Designing a minibinder against antitoxin HicB

The target is antitoxin HicB from Actinomycetes: MNDVDRTYLVVVTREGKNWLADVPELSGAHTFSRSLSGLEQSVREVIVLAEDLPDENLAELQLDWSFDTGDRLIDATALTVRKLRARADTLAAEAAQRTADAVRLLTEHGMGVRDTAMILGISPQRVSQITGRAG

The starting binder is: DEREEDIEFAKRYIERRAESLSPEEREIFLDLLKKAAERAARKLGLNPEDFFASDNDEAEEALLEYLSGISASALSFLKYAKEQ

The predicted pose of the binder on its target:
């Protein structure tokens, strides 16, 4: 139920300065926006209205975004790149958090800024920034 | 004016989409636009019936500004309905 029935395909195309969206599973579900963030907002609104769902469900909807330029290779490539970039952003955030935790641990045990920086492979300025000391 | 440009695009988009849909799909599409406009009005604390029934310029301007930011498609529907 929750792994299939609530995922909506959203087909996005570009017209001038606007993004257009169609939800082919829902009759009459067509909208547009100048930005992709505004488009997501509009799509979520249209879906809850079409399904007669409460506003609490807006953030819970699962959307599967697809770009339709008329070339399946291009559209699939764009999706793959977008997913890869999102994964890279997630890994970068995790590395930053783990780096901050390591800096705090090492400096709590009395290690100097320059030694901490060398051990973790970051700049002394970065170590000082994490500890809250400008230096 | 960029706001006027967005309104004009919305109007042309709604007209073209409505023309391209079957009568049954068109009815659903326009009903969803009406519901989106009514939802927006309620979130702003406005009664949709007041918008249609009177010369309440402040309520109309607030609703149009909200719709142009969230769902510009409903803007054209509200203006059409008001002319009826």
């Amino acid at each position: 139920m929750n792994d299939v029935d609530r995922t909506y395909l959203v087909v996005v195309t570009r017209e001038g300065k606007n993004w257009l969206a169609d939800v082919p599973e829902l009759s009459g579900a067509h909208t547009f926006s100048r930005s992709l963030s505004g488009l997501e907002q509009s799509v979520r609104e249209v879906i809850v209205l079409a399904e007669d769902l409460p506003d609490e469900n807006l953030a819970e909807l699962q959307l599967d975004w697809s770009f339709d330029t008329g070339d399946r290779l291009i559209d699939a490539t764009a999706l793959t790149v977008r997913k890869l970039r999102a994964r890279a952003d997630t890994l970068a955030a995790e590395a930053a958090q783990r780096t901050a935790d390591a800096v705090r641990l090492l400096t709590e045990h009395g290690m100097g800024v320059r030694d901490t920086a060398m051990i973790l492979g970051i700049s002394p300025q970065r170590v000082s920034q994490i500890t809250g000391r400008a230096g | 004016d960029e706001r006027e440009e967005d309104i004009e695009f919305a109007k042309r988009y709604i007209e073209r989409r409505a023309e391209s849909l079957s009568p049954e799909e068109r009815e659903i599409f326009l009903d969803l636009l009406k519901k989106a406009a009514e939802r927006a009005a309620r979130k702003l604390g406005l009664n949709p019936e007041d918008f249609f029934a009177s010369d309440n310029d402040e309520a109309e301007e607030a609703l149009l500004e909200y719709l142009s930011g969230i769902s510009a498609s409903a803007l054209s529907f509200l203006k059409y309905a008001k002319e009826q």

All structures and binding changes here are computed predictions, not measurements.

Would you keep the binder variant E2K+R39Y or drop it? Drop it; predicted binding suffers. In the first helix, Lys2 turns a salt bridge with the target's Arg34 into a meeting of like charges. In the second, Tyr39 trades salt bridges with the target's Glu45 and Asp55 for a hydrogen bond to Asp55. Either lost attraction could be responsible.

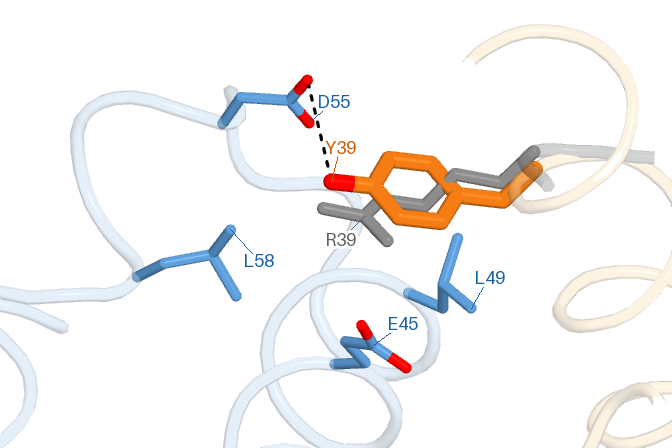
R39Y near target Glu45 and Asp55, with the old side chain gray, the new one orange and target residues blue. In every panel, a dashed line is a polar contact in that particular model; a bond that most other predictions lack is treated as absent in the text.

What is the expected affinity change for R17K+I70N+A72P? None to speak of. Lys17 preserves arginine's salt bridge to the target's Asp22 and its packing on His30. The backbone at binder position 70 gains a hydrogen bond to the target's Gln41, while Pro72 leaves the target's Phe32 for Ser33. The starting design remains the parent sequence, on which the next variant is built.

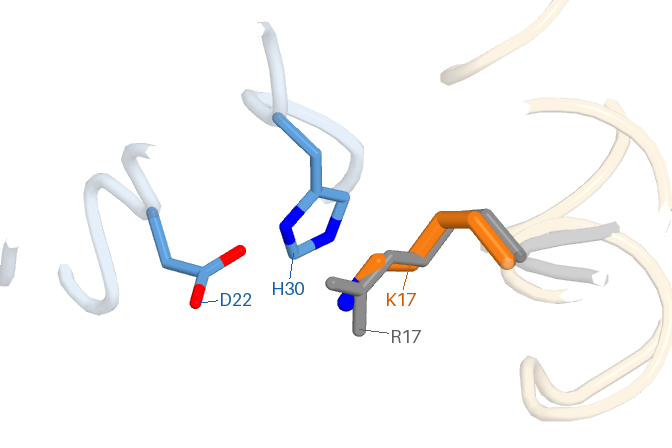
R17K beside target Asp22 and His30.

Is there any binding benefit from R17K+I70N+S73N? Yes, a predicted benefit, and this becomes the parent sequence. In the fifth helix, Ser73 rested against the target's Phe32; Asn73 hydrogen-bonds to the target's Thr31, Glu45 and Ser42 backbone. An amide can both donate and accept such bonds. Since the other two substitutions also appeared in the neutral variant, Asn73 is the likeliest contributor.

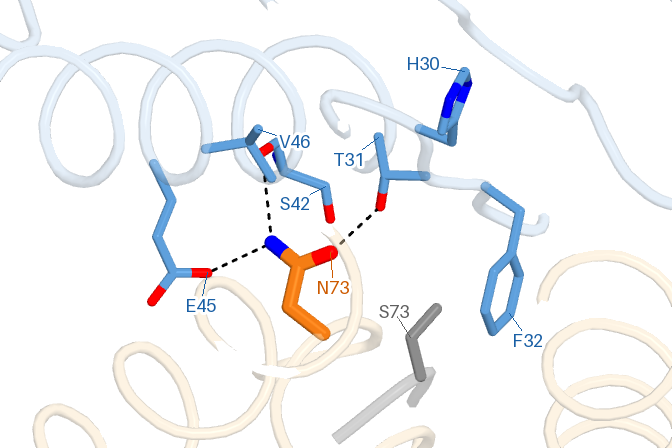
S73N among target Thr31, Ser42 and Glu45.

True or false: E25Q+F29V+A36T changes binding very little. False; predicted binding deteriorates sharply, and no reliable complex emerges. In the parent's second helix, Glu25 hydrogen-bonds to the target's His30, Phe29 lies against its Gly28 and His30, and Ala36 grazes its Glu45 and Leu49. Valine and threonine branch near the backbone, which may unsettle that helix.

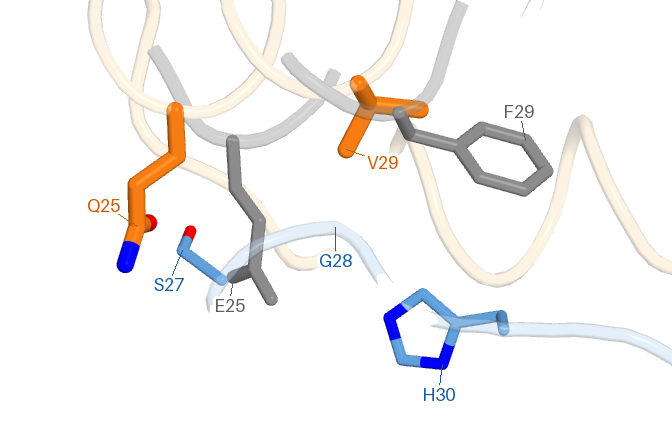
F29V and E25Q near target Gly28 and His30.

Is L21R+E25L good or bad for binding? Very bad, the model predicts. Arg21, in a binder loop, keeps leucine's packing on the target's His30 and adds a hydrogen bond, but Leu25 loses glutamate's bond to that histidine and only brushes the target's Ser27. This exchange alone hardly explains so large a fall.

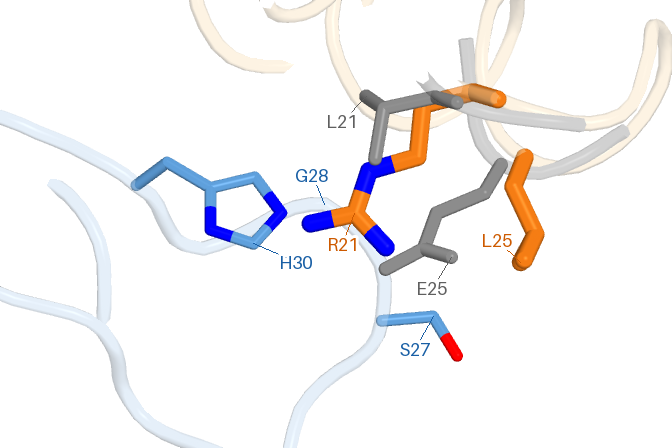
L21R and E25L near target Ser27 and His30.

Would you keep Y13S+L21P+F29M? Drop it; predicted binding suffers badly, and the model cannot place the binder with confidence. Tyr13, in the first helix, covers the target's Leu20, His30, Thr31 and Phe32, and serine is probably too small to replace it. The other substitutions also replace side chains touching the target's His30, so the blame may be shared.

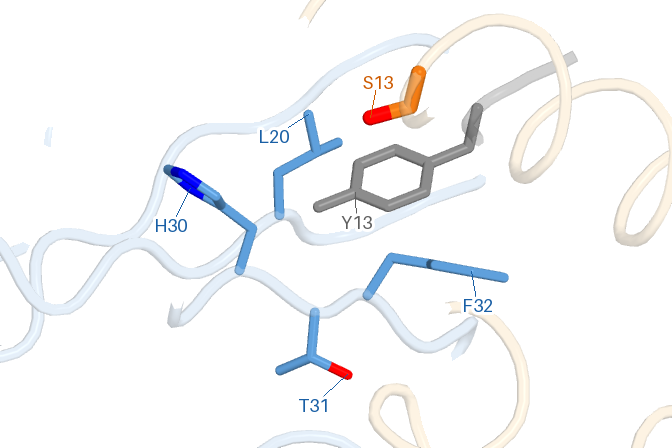
Y13S facing target Leu20, His30, Thr31 and Phe32.

How is affinity expected to change with F29I+R39Y? It falls steeply, again without a trustworthy bound structure. The binder gives up both the ring against the target's Gly28 and His30 and the positive charge facing its Glu45 and Asp55. Tyr39 has now appeared in two losing variants, though never alone.

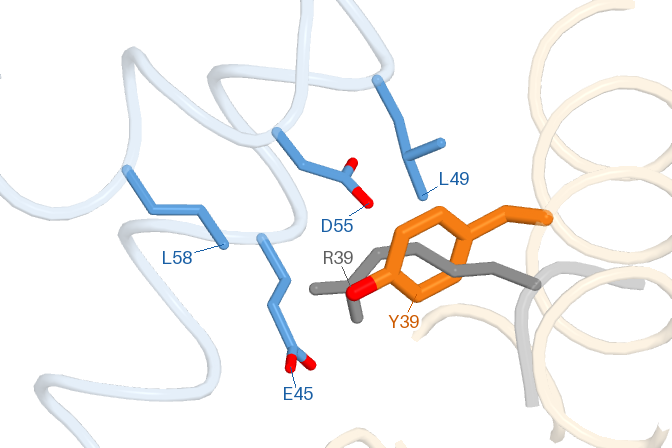
R39Y near target Glu45, Leu49 and Asp55.

Does Y13F+K79V bring any binding benefit? Yes, a predicted gain, making this the parent sequence. Phe13 covers the same target residues as tyrosine but lacks its hydrogen bond to the backbone of the target's Thr31. Position 79, in the fifth helix, makes no lasting contact before or after. The contacts do not explain the gain, though they suggest that the ring can do without its hydroxyl.

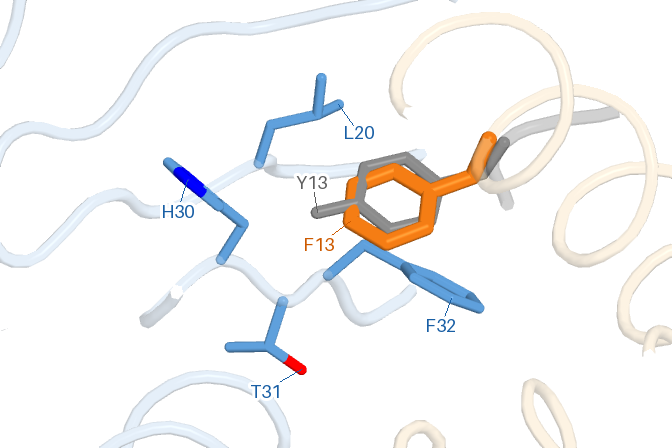
Y13F against target Leu20, His30, Thr31 and Phe32.

True or false: E2Q+F13M+F29L leaves binding much as it is. False; modelled binding deteriorates greatly. Gln2 gains a hydrogen bond to the target's Arg34, but Met13 reaches only the target's Glu15 and Leu20, abandoning His30, Thr31 and Phe32. Leu29 also loses the target's His30. Removing both rings probably leaves too much of this strand uncovered.

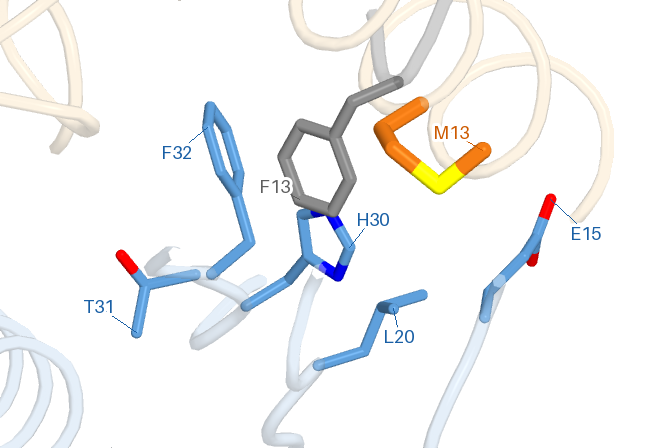
F13M near target Glu15, Leu20 and Phe32.

Good or bad for binding: F29I+L32Q? Bad, by a wide predicted margin. Ile29 touches the target's Gly28 but no longer His30. Gln32 keeps leucine's contacts with the target's Leu49 and Ala50, yet sets a polar amide on that greasy patch, which is plausibly costly. The binder's Lys17 also swaps its salt bridge for hydrogen bonds to the target backbone.

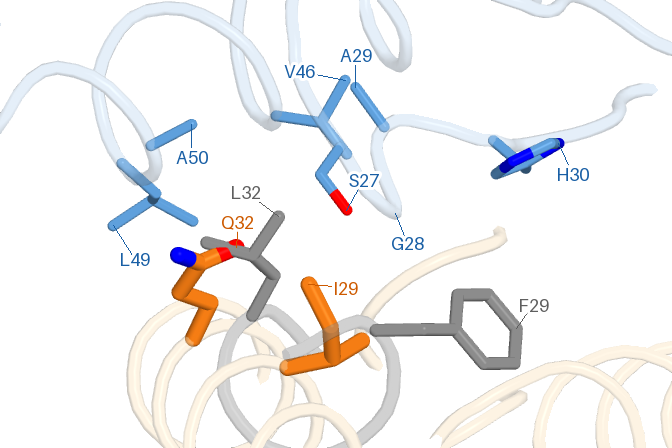
L32Q and F29I near target Gly28, His30, Leu49 and Ala50.

Should you keep or drop K17R+A72L+N73S? Drop it; computed binding weakens. Arg17 makes the same contacts as lysine, and Leu72 extends from the target's Phe32 to Ser33. Ser73 bonds to the target's Thr31 but misses Glu45 and the Ser42 backbone, which fits the idea that asparagine's longer reach matters.

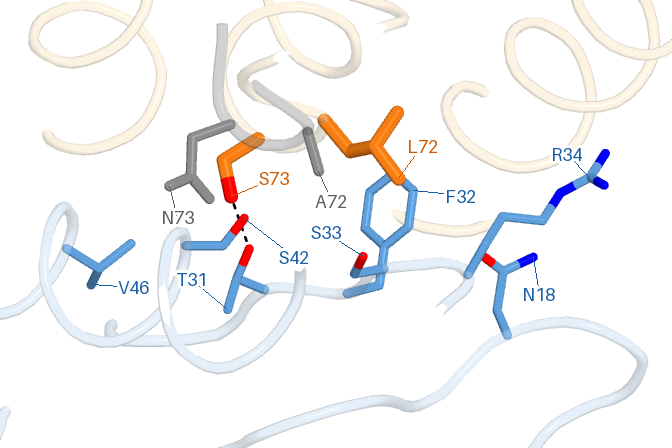
N73S and A72L near target Thr31, Phe32, Ser33 and Ser42.

What affinity change should we expect from E25D+I28Y+K43L? Essentially none. The shorter Asp25 bonds to the target's Ser27 instead of Gly28 and His30, while Tyr28 spreads from the target's Ser27 onto Gly28. Leu43 forfeits a salt bridge to the target's Asp55. These second-helix contacts seem negotiable, unless gains and losses cancel, and the parent sequence stays.

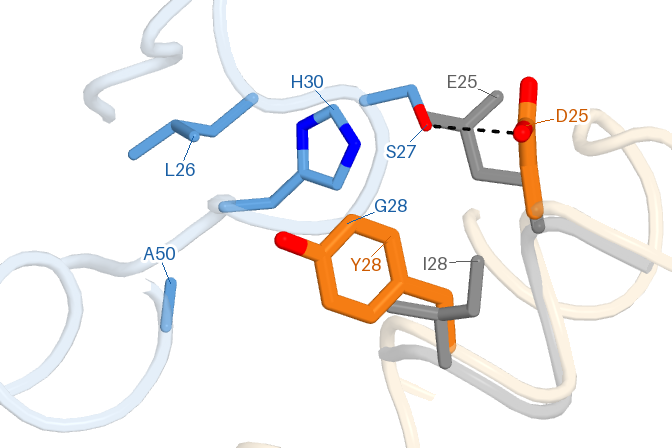
I28Y and E25D beside target Ser27, Gly28 and His30.

Any binding benefit from E5F+L32Y+R39G? None; it is a predicted liability. Phe5, in the first helix, exchanges salt bridges with the target's Lys17 and Arg34 for packing on its Phe32. Tyr32 bonds to the target's Ser27 backbone but leaves Leu49. Gly39 loses arginine's grip on the target's Glu45 and Asp55 and may loosen its own helix.

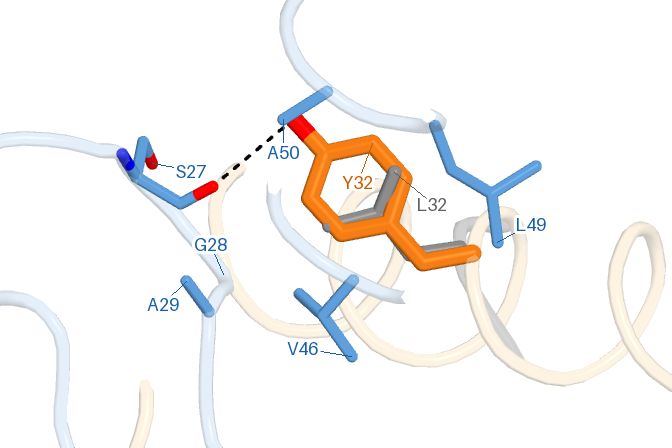
L32Y among target Ser27, Gly28, Leu49 and Ala50.

True or false: D6N+K17L+F29M makes little difference to binding. True, according to the model, and the parent sequence stands. Asn6 replaces a salt bridge to the target's Arg34 with a hydrogen bond. Leu17 loses the target's Asp22 but still packs on His30, and Met29 retains only the target's Gly28. A ring at binder position 29 is therefore apparently not essential.

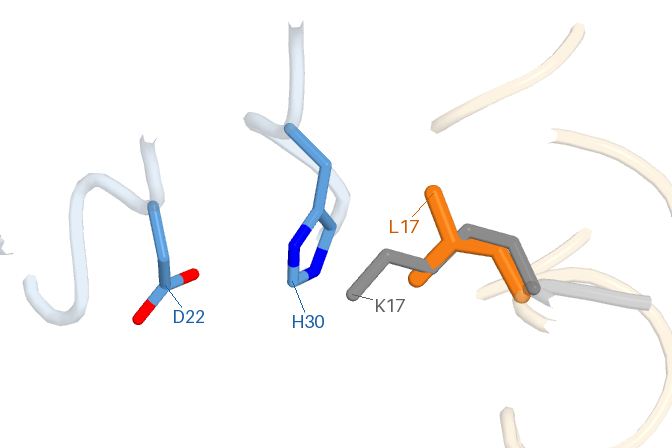
K17L beside target Asp22 and His30.

Is E5L+L21T+N73G good or bad for binding? Bad, in the prediction. Leu5 loses glutamate's salt bridges, Thr21 scarcely reaches the target's His30, and Gly73 has no side chain to bond with the target's Thr31, Ser42 or Glu45. Removing Asn73 again accompanies a decline, although the other substitutions may contribute.

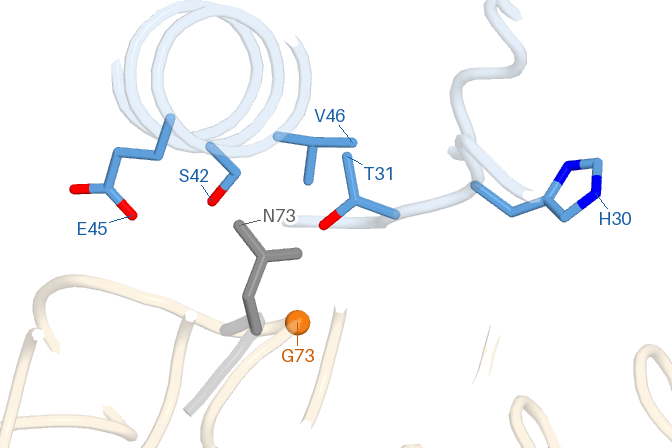
N73G near target Thr31, Ser42 and Glu45.

Would you keep E15R+R39K or drop it? Either way; predicted binding doesn't shift, and the parent sequence is retained. Binder position 15 has no stable target contact with either charge. Lys39 lets go of the target's Glu45 but holds the salt bridge to Asp55, suggesting that a positive charge suffices here.

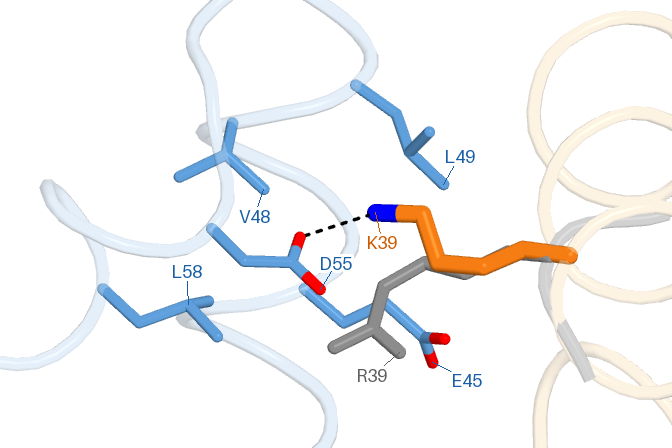
R39K near target Glu45 and Asp55.

What is the expected affinity change for E5D+L21Y+S71Y? A decrease. Asp5 reaches the target's Lys17 but no longer Arg34. Tyr21 adds a hydrogen bond to the target's His30, while the binder's Lys17 loses its salt bridge. Tyr71 gives up serine's hydrogen bond to the target's Glu45, perhaps because it is too bulky for this binder loop.

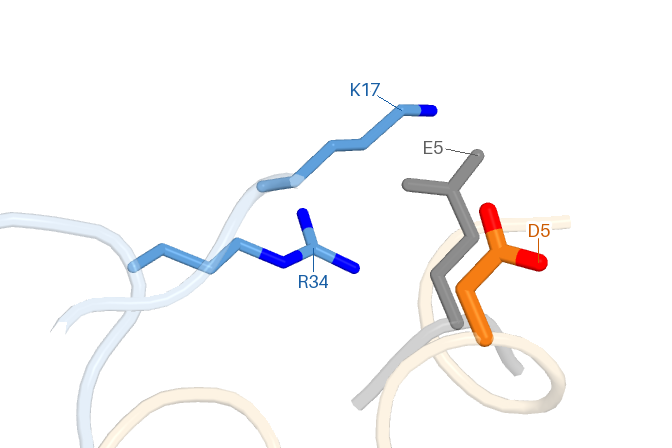
E5D near target Lys17 and Arg34.

Does binding benefit from F29Y+R39K? No predicted benefit and no harm, so neither substitution is carried forward. Tyr29 lies against the target's Gly28 and His30 as phenylalanine does, and Lys39 again pairs with the target's Asp55 alone. Preserving the ring and the charge appears to be enough.

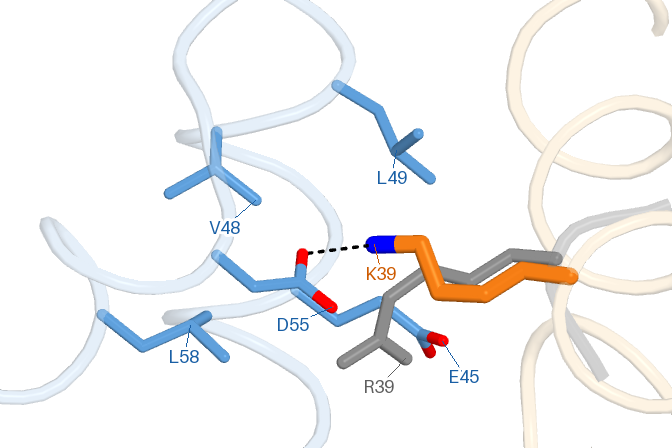
R39K with target Glu45, Leu49 and Asp55.

True or false: E5A+F13Y changes binding very little. True, as computed. Ala5 surrenders the salt bridges to the target's Lys17 and Arg34, though the binder's Glu2 picks up the latter. Tyr13 restores the hydrogen bond to the target's Thr31 backbone. Either ring seems acceptable, which cautions against crediting the earlier gain to Y13F alone.

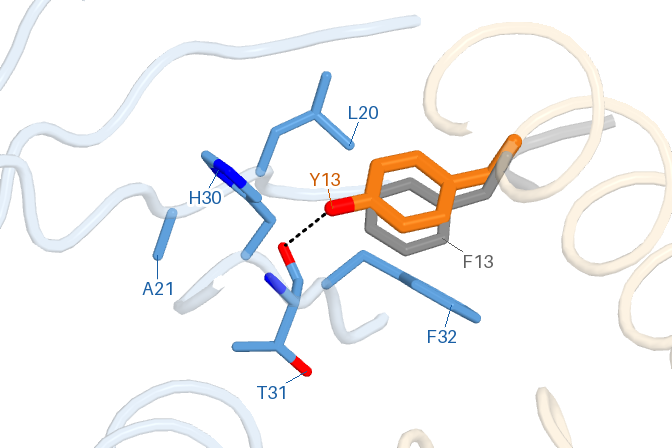
F13Y against target Leu20, His30, Thr31 and Phe32.

The best design overall carries Y13F+R17K+I70N+S73N+K79V, with a confidently modelled interface and stronger predicted binding than the start: DEREEDIEFAKRFIERKAESLSPEEREIFLDLLKKAAERAARKLGLNPEDFFASDNDEAEEALLEYLSGNSANALSFLVYAKEQ

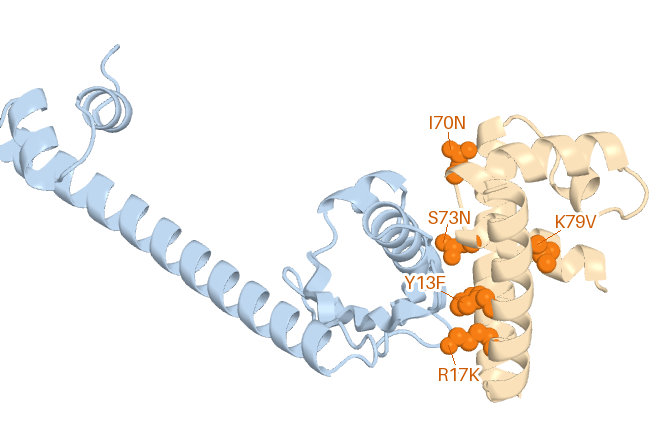
The final complex, with the target pale blue, the binder pale orange and side chains that differ from the start as orange spheres.

So what does this target want? The predictions favor an aromatic ring at binder position 13, covering the target's Leu20 and His30 through Phe32 alongside the binder's Phe9, which was never varied. They favor asparagine at 73 to link the target's Thr31, Ser42 and Glu45, and arginine or lysine at 39 for its Asp55. Position 29 suits phenylalanine or tyrosine, and tolerates methionine in one setting. Leucine is the safest choice at 21, against the target's His30, and at 32, against its Leu49 and Ala50.

The salt bridges from binder positions 5, 6, 17 and 43 look more dispensable. Since the substitutions always come in groups, the warnings are inferences: avoid losing the ring at 13, placing valine, isoleucine or leucine at 29, removing the charge at 39, shortening Asn73, or pointing a positive charge at the target's Arg34.